# Editing an antibody against the ribonuclease P protein

The target was the protein component of ribonuclease P from Aquificota, part of the enzyme that trims precursor transfer RNAs.

Target sequence: METLKGKEIKNILSQPLPKVKTKTFIAIFKGNNLGFPRFAFIVSKKLSKKAVERNRAKRLLKEAIRKEYQFFENLSFDIVFIGRKFILNSKLQDVLKDIETFLKTLREKDEKIFNKSD

The site combined a helix near the target's C-terminus with neighbouring strands and loops. The binder was an antibody Fv, numbered here sequentially along each chain.

Starting design: VH: DVQLQESGPSLVKPSQTLSLTCSVTGDSIVFRAWSWIRKFPGNRLEYMGYVRFLVPPVYNPSLKSRISITRDTSKNQYYLDLNSVTTEDTATYYCANQGGGYWGQGTLVTVSA VL: DIVLTQSPATLSVTPGNSVSLSCRASQSIDTLLHWYQQKSHESPRLLIKFASTRASGIPSRFSGSGSGTDFTLSINSVETEDFGMYFCQQIYSEHHTFGGGTKLEIK

Structure prediction before any mutation:
């Protein structure tokens, strides 16, 4: 699983890019030319002042992506996941459900824009 | 194992539209980026364009508005339409994934009166 | 467009000797370059991705190097099945381009 670096994250966050909002996270994404995804996981101090809670939230996001990596592995996108307050009291299953919602949302957008037939 | 196979006419008359199909088996086409590439007589390769998930297709500027690449995810196929062909469009046409790891066998298309 | 210039156009080599093929980009493309082999009557085969990473199933006698504008494909101890065309491809810009190719032939 490849990760984004600080300059790349700042570049993504500074642009008016598409977003998908779920209960546990917001996903911001930008196309790349690599043939594989790169990820960043952000949990801000505004969400929680406790490092233990922020690190747990980041771990939940990373673990969820690893478990569902087969659905991401061929995407040519850089994706920034931003934790939302709900994630602080969430379990892995809650985040996995939101990953499913995220992927469904992306598929629906793609079908509306680019699918030749239905 | 992912496999690609081109299909379509081998002979097209000038001014007509060249239409090719790439049938993909062994994986869904939804999330990958998919390309059309052609090889001219004399062994020159030209990248024609690609279609991908969520983002508009990218086309070779030299092919401008006469190229269209589309998908049908329900058939797991993607397509090339090249309008207003001339004899200079005679080439072997390949479908491939964008990363270049999977290629069809290629199909020779001759543009002749 | 990003132009890729491959040299030499034709390279004659005796099997068992080593060779290097050059690809030069008209601007920096970092390491966003792939190498392909195409033998007569076959589809292109991906050899090297991202300048230096061998694709799955590619023999270790193939290696790639370079970044920026200058890239090299090296074949250590050329075998008879290695003869054919070699192409570089940049994926730095949205419009990907190929080099003109190098023909590797028996000396």
């Amino acid at each position: 699983m490849e990760t984004l670096k600080g300059k790349e994250i700042k570049n993504i966050l500074s642009q008016p890019l598409p977003k998908v909002k779920t209960k546990t996270f917001i996903a911001i994404f930008k196309g790349n030319n690599l043939g594989f995804p790169r990820f960043a996981f952000i949990v801000s101090k505004k969400l929680s002042k406790k490092a233990v809670e922020r690190n747990r939230a980041k771990r939940l996001l990373k673990e969820a992506i690893r478990k569902e990596y087969q659905f991401f592995e061929n995407l040519s996108f850089d994706i920034v996941f931003i934790g939302r307050k709900f994630i602080l009291n969430s379990k892995l299953q809650d985040v996995l459900k939101d990953i499913e919602t995220f992927l469904k949302t992306l598929r629906e957008k793609d079908e509306k824009i680019f699918n030749k037939s239905d | 194992d992912v496999q690609l196979q081109e299909s379509g006419p081998s002979l097209v008359k000038p001014s007509q539209t060249l239409s090719l199909t790439c049938s993909v088996t062994g994986d869904s086409i939804v999330f990958r980026a998919w390309s059309w590439i052609r090889k001219f007589p004399g062994n020159r390769l030209e990248y024609m364009g690609y279609v991908r998930f969520l983002v508009p297709p990218v086309y070779n500027p030299s092919l401008k508005s006469r190229i269209s690449i589309t998908r049908d995810t329900s058939k797991n196929q993607y397509y090339l339409d090249l309008n207003s062909v001339t004899t200079e469009d005679t080439a072997t046409y390949y479908c491939a994934n964008q990363g270049g790891g999977y290629w069809g066998q290629g199909t020779l298309v001759t543009v002749s009166a | 467009d990003i132009v890729l210039t491959q040299s030499p156009a034709t390279l004659s080599v005796t099997p068992g000797n080593s060779v290097s093929l050059s690809c030069r980009a008209s601007q920096s493309i970092d390491t966003l370059l792939h190498w392909y082999q195409q033998k007569s009557h076959e589809s292109p085969r991906l050899l090297i991705k991202f300048a230096s990473t061998r694709a799955s199933g590619i023999p270790s006698r193939f290696s790639g190097s370079g970044s920026g504008t200058d890239f090299t494909l090296s074949i250590n101890s050329v075998e008879t099945e290695d003869f054919g065309m070699y192409f570089c491809q940049q994926i730095y810009s949205e419009h990907h381009t190929f080099g003109g190719g190098t023909k590797l032939e028996i000396k």

At the outset, heavy-chain CDR-H1 and CDR-H2 faced target Asn74, Leu75, Phe77 and the helix bearing Leu106, Arg107 and Asp110. The light chain met the target loop from Asn33 to Phe36. All structures and binding effects described here were computed, not measured. Each variant was compared with the working design, the best one up to that point.

## Heavy-chain Arg32 to Gln

With heavy-chain Arg32 to Gln applied, predicted binding was reduced. In CDR-H1, the arginine had rested against target Asn74 and hydrogen-bonded to it. Glutamine can also form hydrogen bonds, but is shorter and uncharged. The variant could not be placed reliably, leaving its contacts unknown.

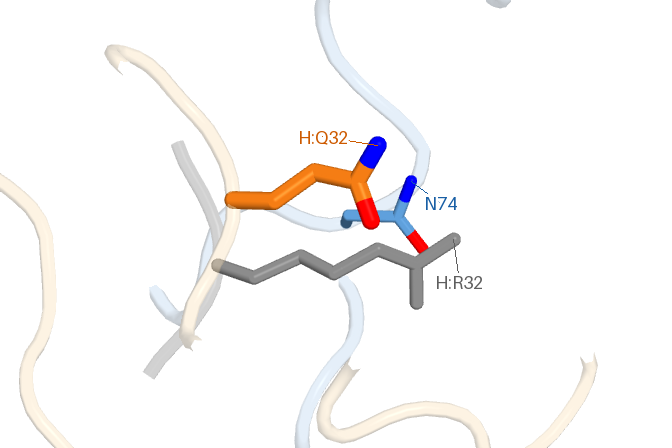
Heavy-chain Arg32 to Gln beside target Asn74, with the old side chain gray, the new one orange and the target blue. Here and below, any dashes link polar atoms that lie close in one sampled model; the description keeps to bonds found in a majority of the models.

## Heavy-chain Arg32 to His

Changing heavy-chain Arg32 to His lowered the computed affinity. Again, no dependable binding arrangement emerged. Histidine is compact and mostly neutral, so both replacements suggested that reach, positive charge or both mattered near target Asn74.

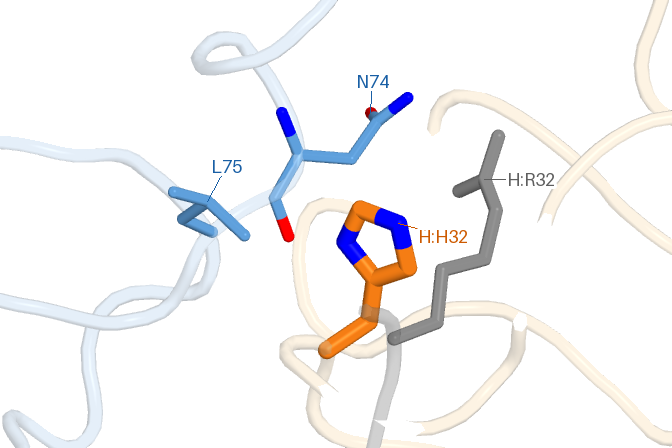
Heavy-chain Arg32 to His beside target Asn74 and Leu75.

## Heavy-chain Phe53 to Met

With heavy-chain Phe53 to Met, the binder was predicted to grip far worse. This CDR-H2 ring had lain against target Leu75, Leu106, Arg107 and Asp110. Flexible methionine may have been a poor substitute for its broad, rigid face, although the new complex was too uncertain to inspect.

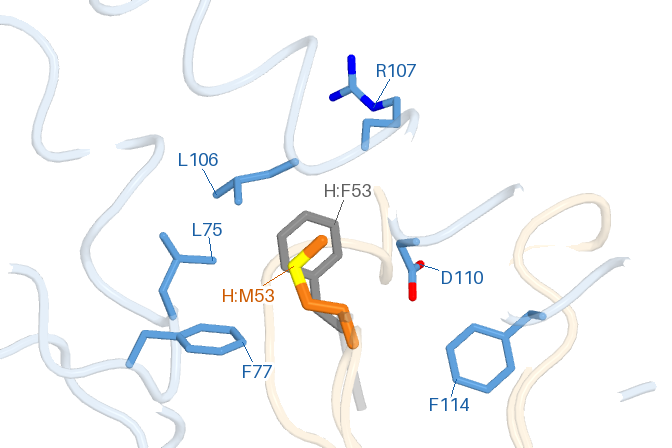
Heavy-chain Phe53 to Met among target Leu75, Leu106, Arg107 and Asp110.

## Heavy-chain Phe31 to Glu

With heavy-chain Phe31 to Glu applied, modelled binding was roughly maintained. The CDR-H1 phenylalanine had touched target Leu75 and Arg107, whereas glutamate kept only Leu75. Elsewhere, heavy-chain Arg71 reached target Phe114, and heavy-chain Val55 left target Phe77. The added negative charge found no salt bridge, and the edit was not kept.

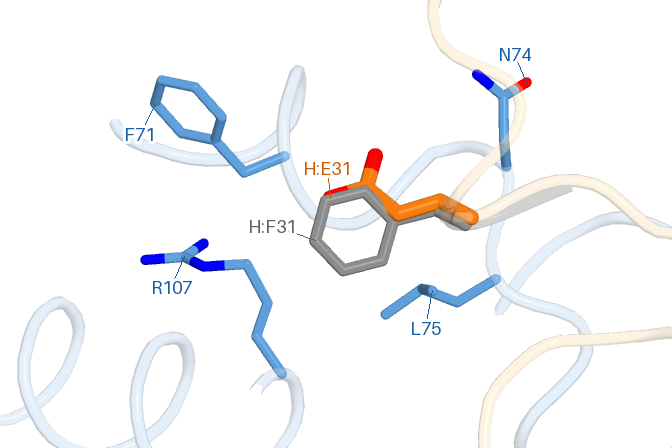
Heavy-chain Phe31 to Glu near target Leu75 and Arg107.

## Heavy-chain Phe31 to Trp

Changing heavy-chain Phe31 to Trp left predicted affinity about level. The larger ring met the same target residues, Leu75 and Arg107, so extra aromatic surface apparently added little. The starting sequence remained the working design.

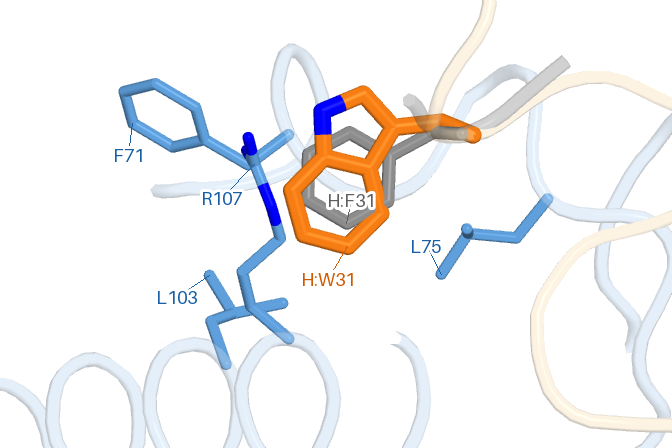
Heavy-chain Phe31 to Trp near target Phe71, Leu75, Leu103 and Arg107.

## Heavy-chain Phe53 to Val

With heavy-chain Phe53 to Val, the modelled grip was far weaker. No trustworthy placement was found. Valine was probably too small to span target Leu75 and the helix as the ring had. Together with methionine, it suggested that hydrophobicity alone was insufficient here.

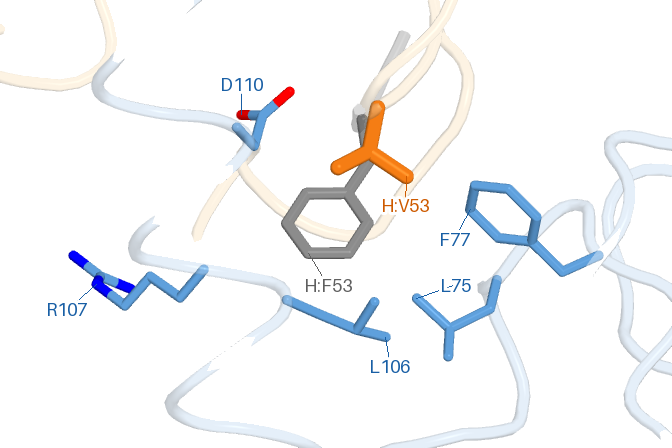
Heavy-chain Phe53 to Val among target Leu75, Leu106, Arg107 and Asp110.

## Heavy-chain Phe31 to Ile

With heavy-chain Phe31 to Ile applied, predicted binding was enhanced, and the edit entered the working design. Isoleucine kept target Leu75 and Arg107, added Leu106 and Asp110, and made a backbone hydrogen bond to Asp110. Its compact, branched shape may have let the loop settle closer to the helix.

The binder also shifted. Heavy-chain Val30 gained target Asp110 and Glu111, while heavy-chain Phe53 left target Leu75 and Arg107. Heavy-chain Arg32 lost its hydrogen bond to target Asn74 but reached Leu75.

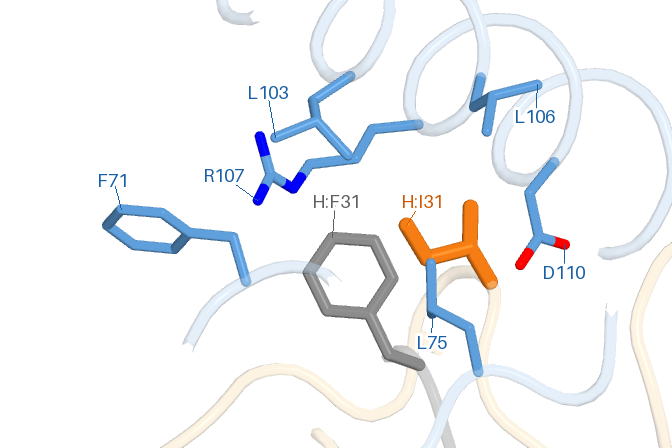
Heavy-chain Phe31 to Ile among target Leu75, Leu106, Arg107 and Asp110.

## Heavy-chain Val30 to Thr

Changing heavy-chain Val30 to Thr sharply lowered computed affinity. This CDR-H1 valine had nestled against target Arg107, Asp110 and Glu111, but threonine only grazed Asp110. The binder moved, and heavy-chain Ile31 lost target Leu106, Arg107 and its backbone bond to Asp110. Some starting contacts returned, so swapping a methyl for a hydroxyl seemed to undo the previous shift.

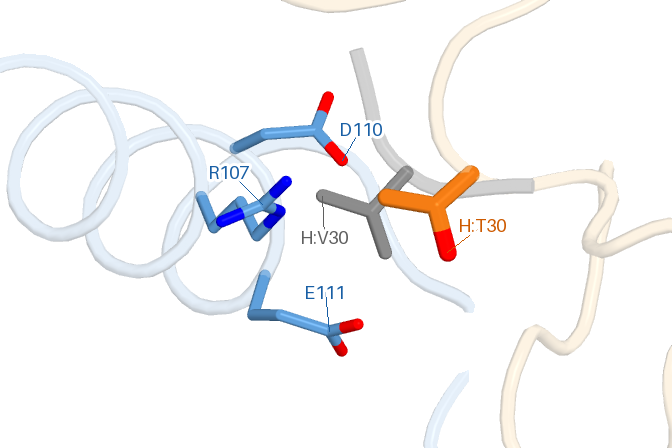
Heavy-chain Val30 to Thr beside target Arg107, Asp110 and Glu111.

## Light-chain Glu94 to Tyr

With light-chain Glu94 to Tyr, the binder was expected to hold far less tightly. Both the acid and the aromatic ring at this CDR-L3 position merely brushed target Asn33. Light-chain His34 lost contact with target Phe36, but the contacts did not readily explain so large a drop.

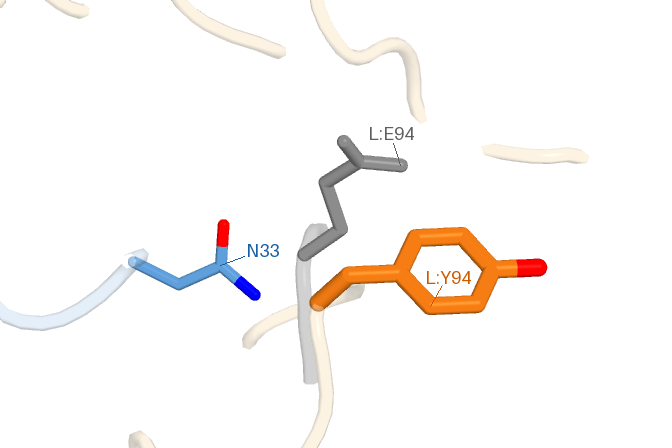
Light-chain Glu94 to Tyr near target Asn33.

## Heavy-chain Ile31 to Pro

With heavy-chain Ile31 to Pro applied, predicted binding was reduced. Proline touched target Asn74 and Leu75 but gave up the helix, and heavy-chain Val30 lost target Asp110 and Glu111. Proline has no backbone amide hydrogen, which may explain the missing bond to target Asp110. New CDR-H2 contacts apparently did not compensate.

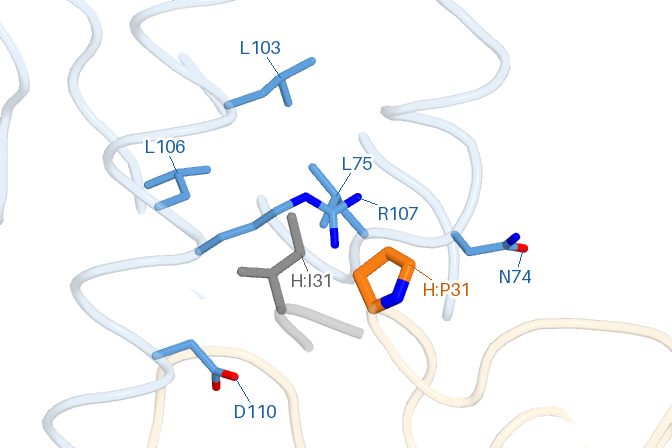
Heavy-chain Ile31 to Pro among target Asn74, Leu75, Leu106 and Asp110.

## Heavy-chain Arg32 to Lys

Changing heavy-chain Arg32 to Lys raised the predicted affinity, and the edit was carried forward. Lysine stayed against target Asn74 and Leu75 but lacked the hydrogen bond that arginine by then made to the backbone of target Phe71. Unlike glutamine and histidine, it preserved a long, positive side chain. Its smaller tip may have fitted more easily, though no new contact explained the gain.

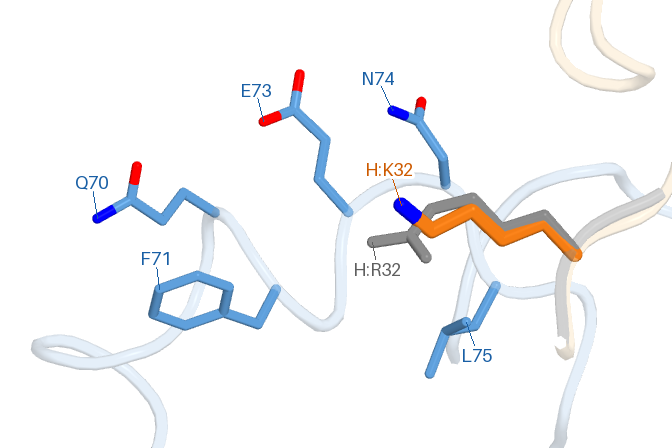
Heavy-chain Arg32 to Lys near target Phe71, Asn74 and Leu75.

## Heavy-chain Val55 to Gly

With heavy-chain Val55 to Gly, the modelled grip improved, and this variant became the working design. Neither valine, at this stage, nor glycine made a lasting target contact. Glycine permits backbone angles that valine resists and might have relaxed CDR-H2, but the contacts offered no explanation.

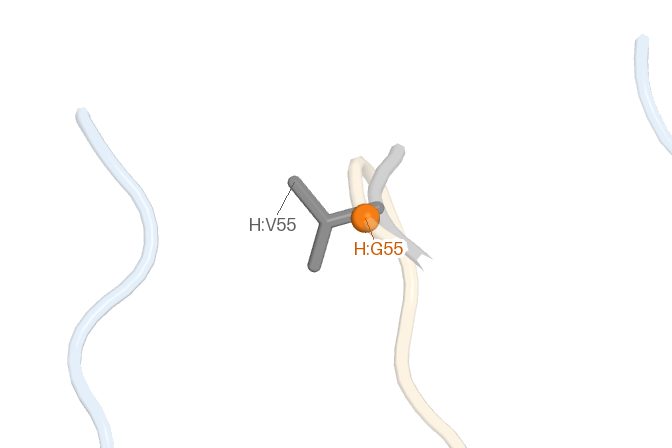
Heavy-chain Val55 to Gly, with no target residue near enough to draw.

## Heavy-chain Ile31 to Phe

With heavy-chain Ile31 to Phe applied, computed binding was greatly reduced. Isoleucine by then touched target Leu75, Phe77, Leu106, Arg107 and Asp110. The restored ring kept only Leu75 and Leu106 and lost the backbone hydrogen bond, while heavy-chain Val30 left target Arg107. A flat, bulky ring seemed to fit this space poorly.

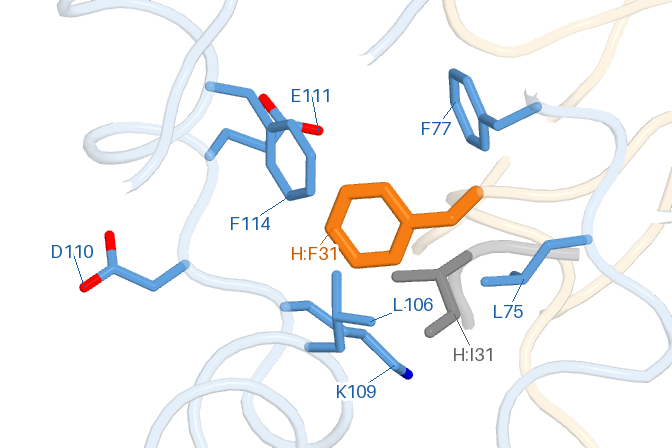
Heavy-chain Ile31 to Phe among target Leu75, Phe77, Leu106 and Asp110.

## Heavy-chain Val30 to Gln

Changing heavy-chain Val30 to Gln kept predicted affinity about the same, and valine stayed. Glutamine lost target Glu111 but still lay against Arg107 and Asp110, adding a hydrogen bond to the Arg107 backbone. Set beside threonine, this suggested that polarity was tolerable provided the residue stayed against the helix.

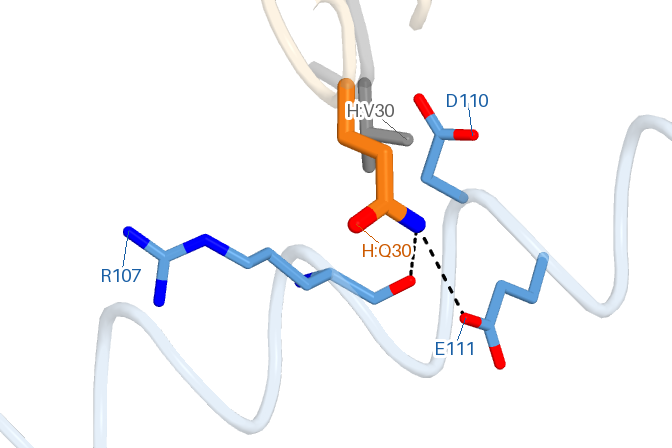
Heavy-chain Val30 to Gln beside target Arg107, Asp110 and Glu111.

## Heavy-chain Ile31 to Pro, alongside Lys32 and Gly55

With heavy-chain Ile31 to Pro in the updated working design, the predicted grip was far worse. Proline retained target Leu75, Phe77, Leu106 and Asp110, but lost Arg107 and the backbone bond to Asp110. Since much of the packing survived, that bond probably mattered, although heavy-chain Leu54 also traded target Phe29 for Ile113.

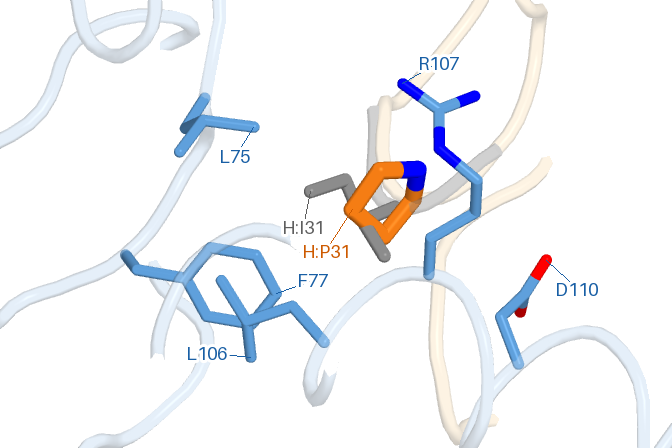
Heavy-chain Ile31 to Pro among target Leu75, Phe77, Leu106, Arg107 and Asp110.

## Heavy-chain Tyr102 to Phe

With heavy-chain Tyr102 to Phe applied, modelled binding was essentially maintained. The CDR-H3 tyrosine had only skimmed target Glu73 and Asn74, and phenylalanine skimmed Asn74 alone. The hydroxyl appeared to matter little at this fringe, and the edit was not adopted.

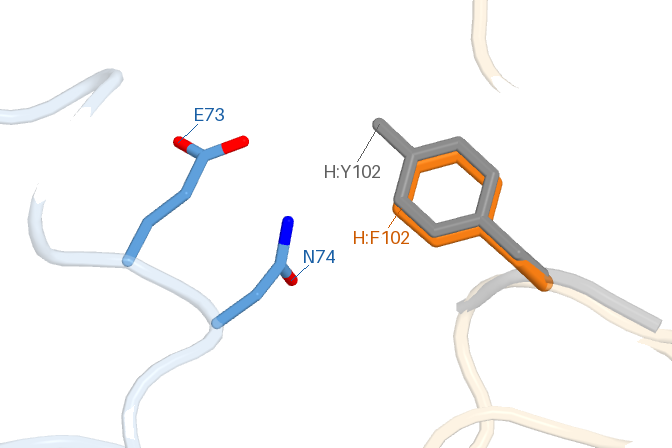
Heavy-chain Tyr102 to Phe near target Glu73 and Asn74.

## Heavy-chain Tyr50 to Ser

Changing heavy-chain Tyr50 to Ser left computed affinity about unchanged. The small serine gave up a faint contact between CDR-H2 and target Asn33. Hydrogen bonds to that asparagine rearranged: heavy-chain Gln98 and light-chain Glu94 and His96 gained them, while light-chain Ser93 lost its own. These changes apparently balanced out, and tyrosine stayed.

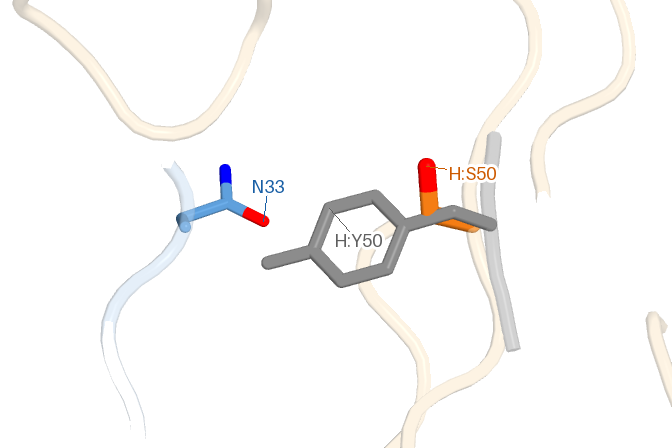
Heavy-chain Tyr50 to Ser near target Asn33.

## Heavy-chain Ile31 to Gln

With heavy-chain Ile31 to Gln, the binder was predicted to grip far worse. Glutamine preserved target Arg107, Asp110 and the backbone hydrogen bond, but lost hydrophobic Leu75, Phe77 and Leu106. Heavy-chain Leu54 again traded target Phe29 for Ile113. Read alongside proline, this suggested that the position needed both nonpolar packing and the backbone bond.

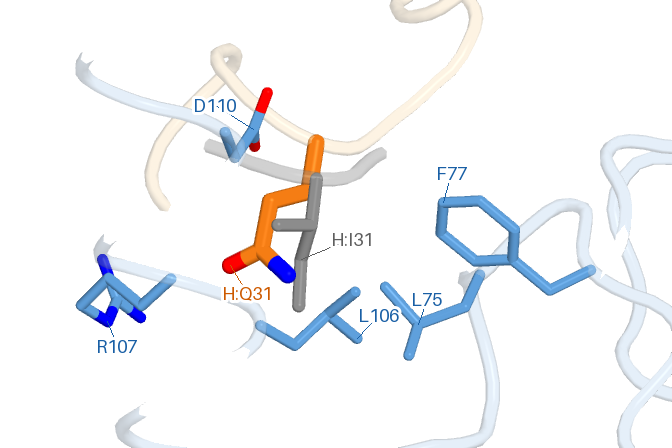
Heavy-chain Ile31 to Gln among target Leu75, Phe77, Leu106, Arg107 and Asp110.

## The final design and what this target wants

The best design combined heavy-chain Phe31 to Ile, Arg32 to Lys and Val55 to Gly. It was predicted to bind far better than the starting design, with a confidently modelled interface.

Final design: VH: DVQLQESGPSLVKPSQTLSLTCSVTGDSIVIKAWSWIRKFPGNRLEYMGYVRFLGPPVYNPSLKSRISITRDTSKNQYYLDLNSVTTEDTATYYCANQGGGYWGQGTLVTVSA VL: DIVLTQSPATLSVTPGNSVSLSCRASQSIDTLLHWYQQKSHESPRLLIKFASTRASGIPSRFSGSGSGTDFTLSINSVETEDFGMYFCQQIYSEHHTFGGGTKLEIK

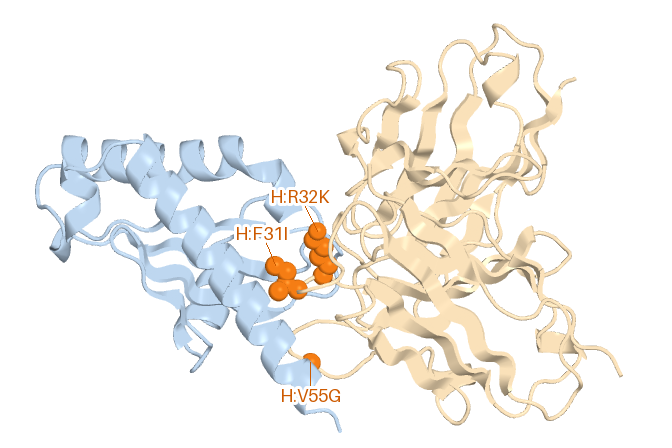
The whole final complex, with the target pale blue, the binder pale orange and the side chains that differ from the start as orange spheres.

The predictions favored an interface anchored by CDR-H1. At heavy-chain position 31, they preferred isoleucine, compact and nonpolar against target Leu75, Phe77 and Leu106, with a backbone able to bond to Asp110. Heavy-chain position 30 suited valine or glutamine, which stayed against the target helix. Heavy-chain position 32 suited a long, positive side chain, preferably lysine, beside target Asn74 and Leu75. In CDR-H2, they favored an aromatic ring at position 53, which ended up against target Phe77, Lys109 and Asp110, and glycine at position 55.

Other modelled contacts were never tested by an edit. Heavy-chain Arg71 formed a salt bridge with target Asp110, and heavy-chain Asn97 and Gln98 hydrogen-bonded to the target's loops. Light-chain Leu32, His34, Lys49, Phe50 and Ile91 together covered target Leu34 and Phe36.

In the heavy chain, the predictions argued against threonine at 30, replacing Ile31 with proline, phenylalanine or glutamine, glutamine or histidine at 32, and methionine or valine at 53. They also disfavored tyrosine at light-chain position 94, despite its slight contact with the target.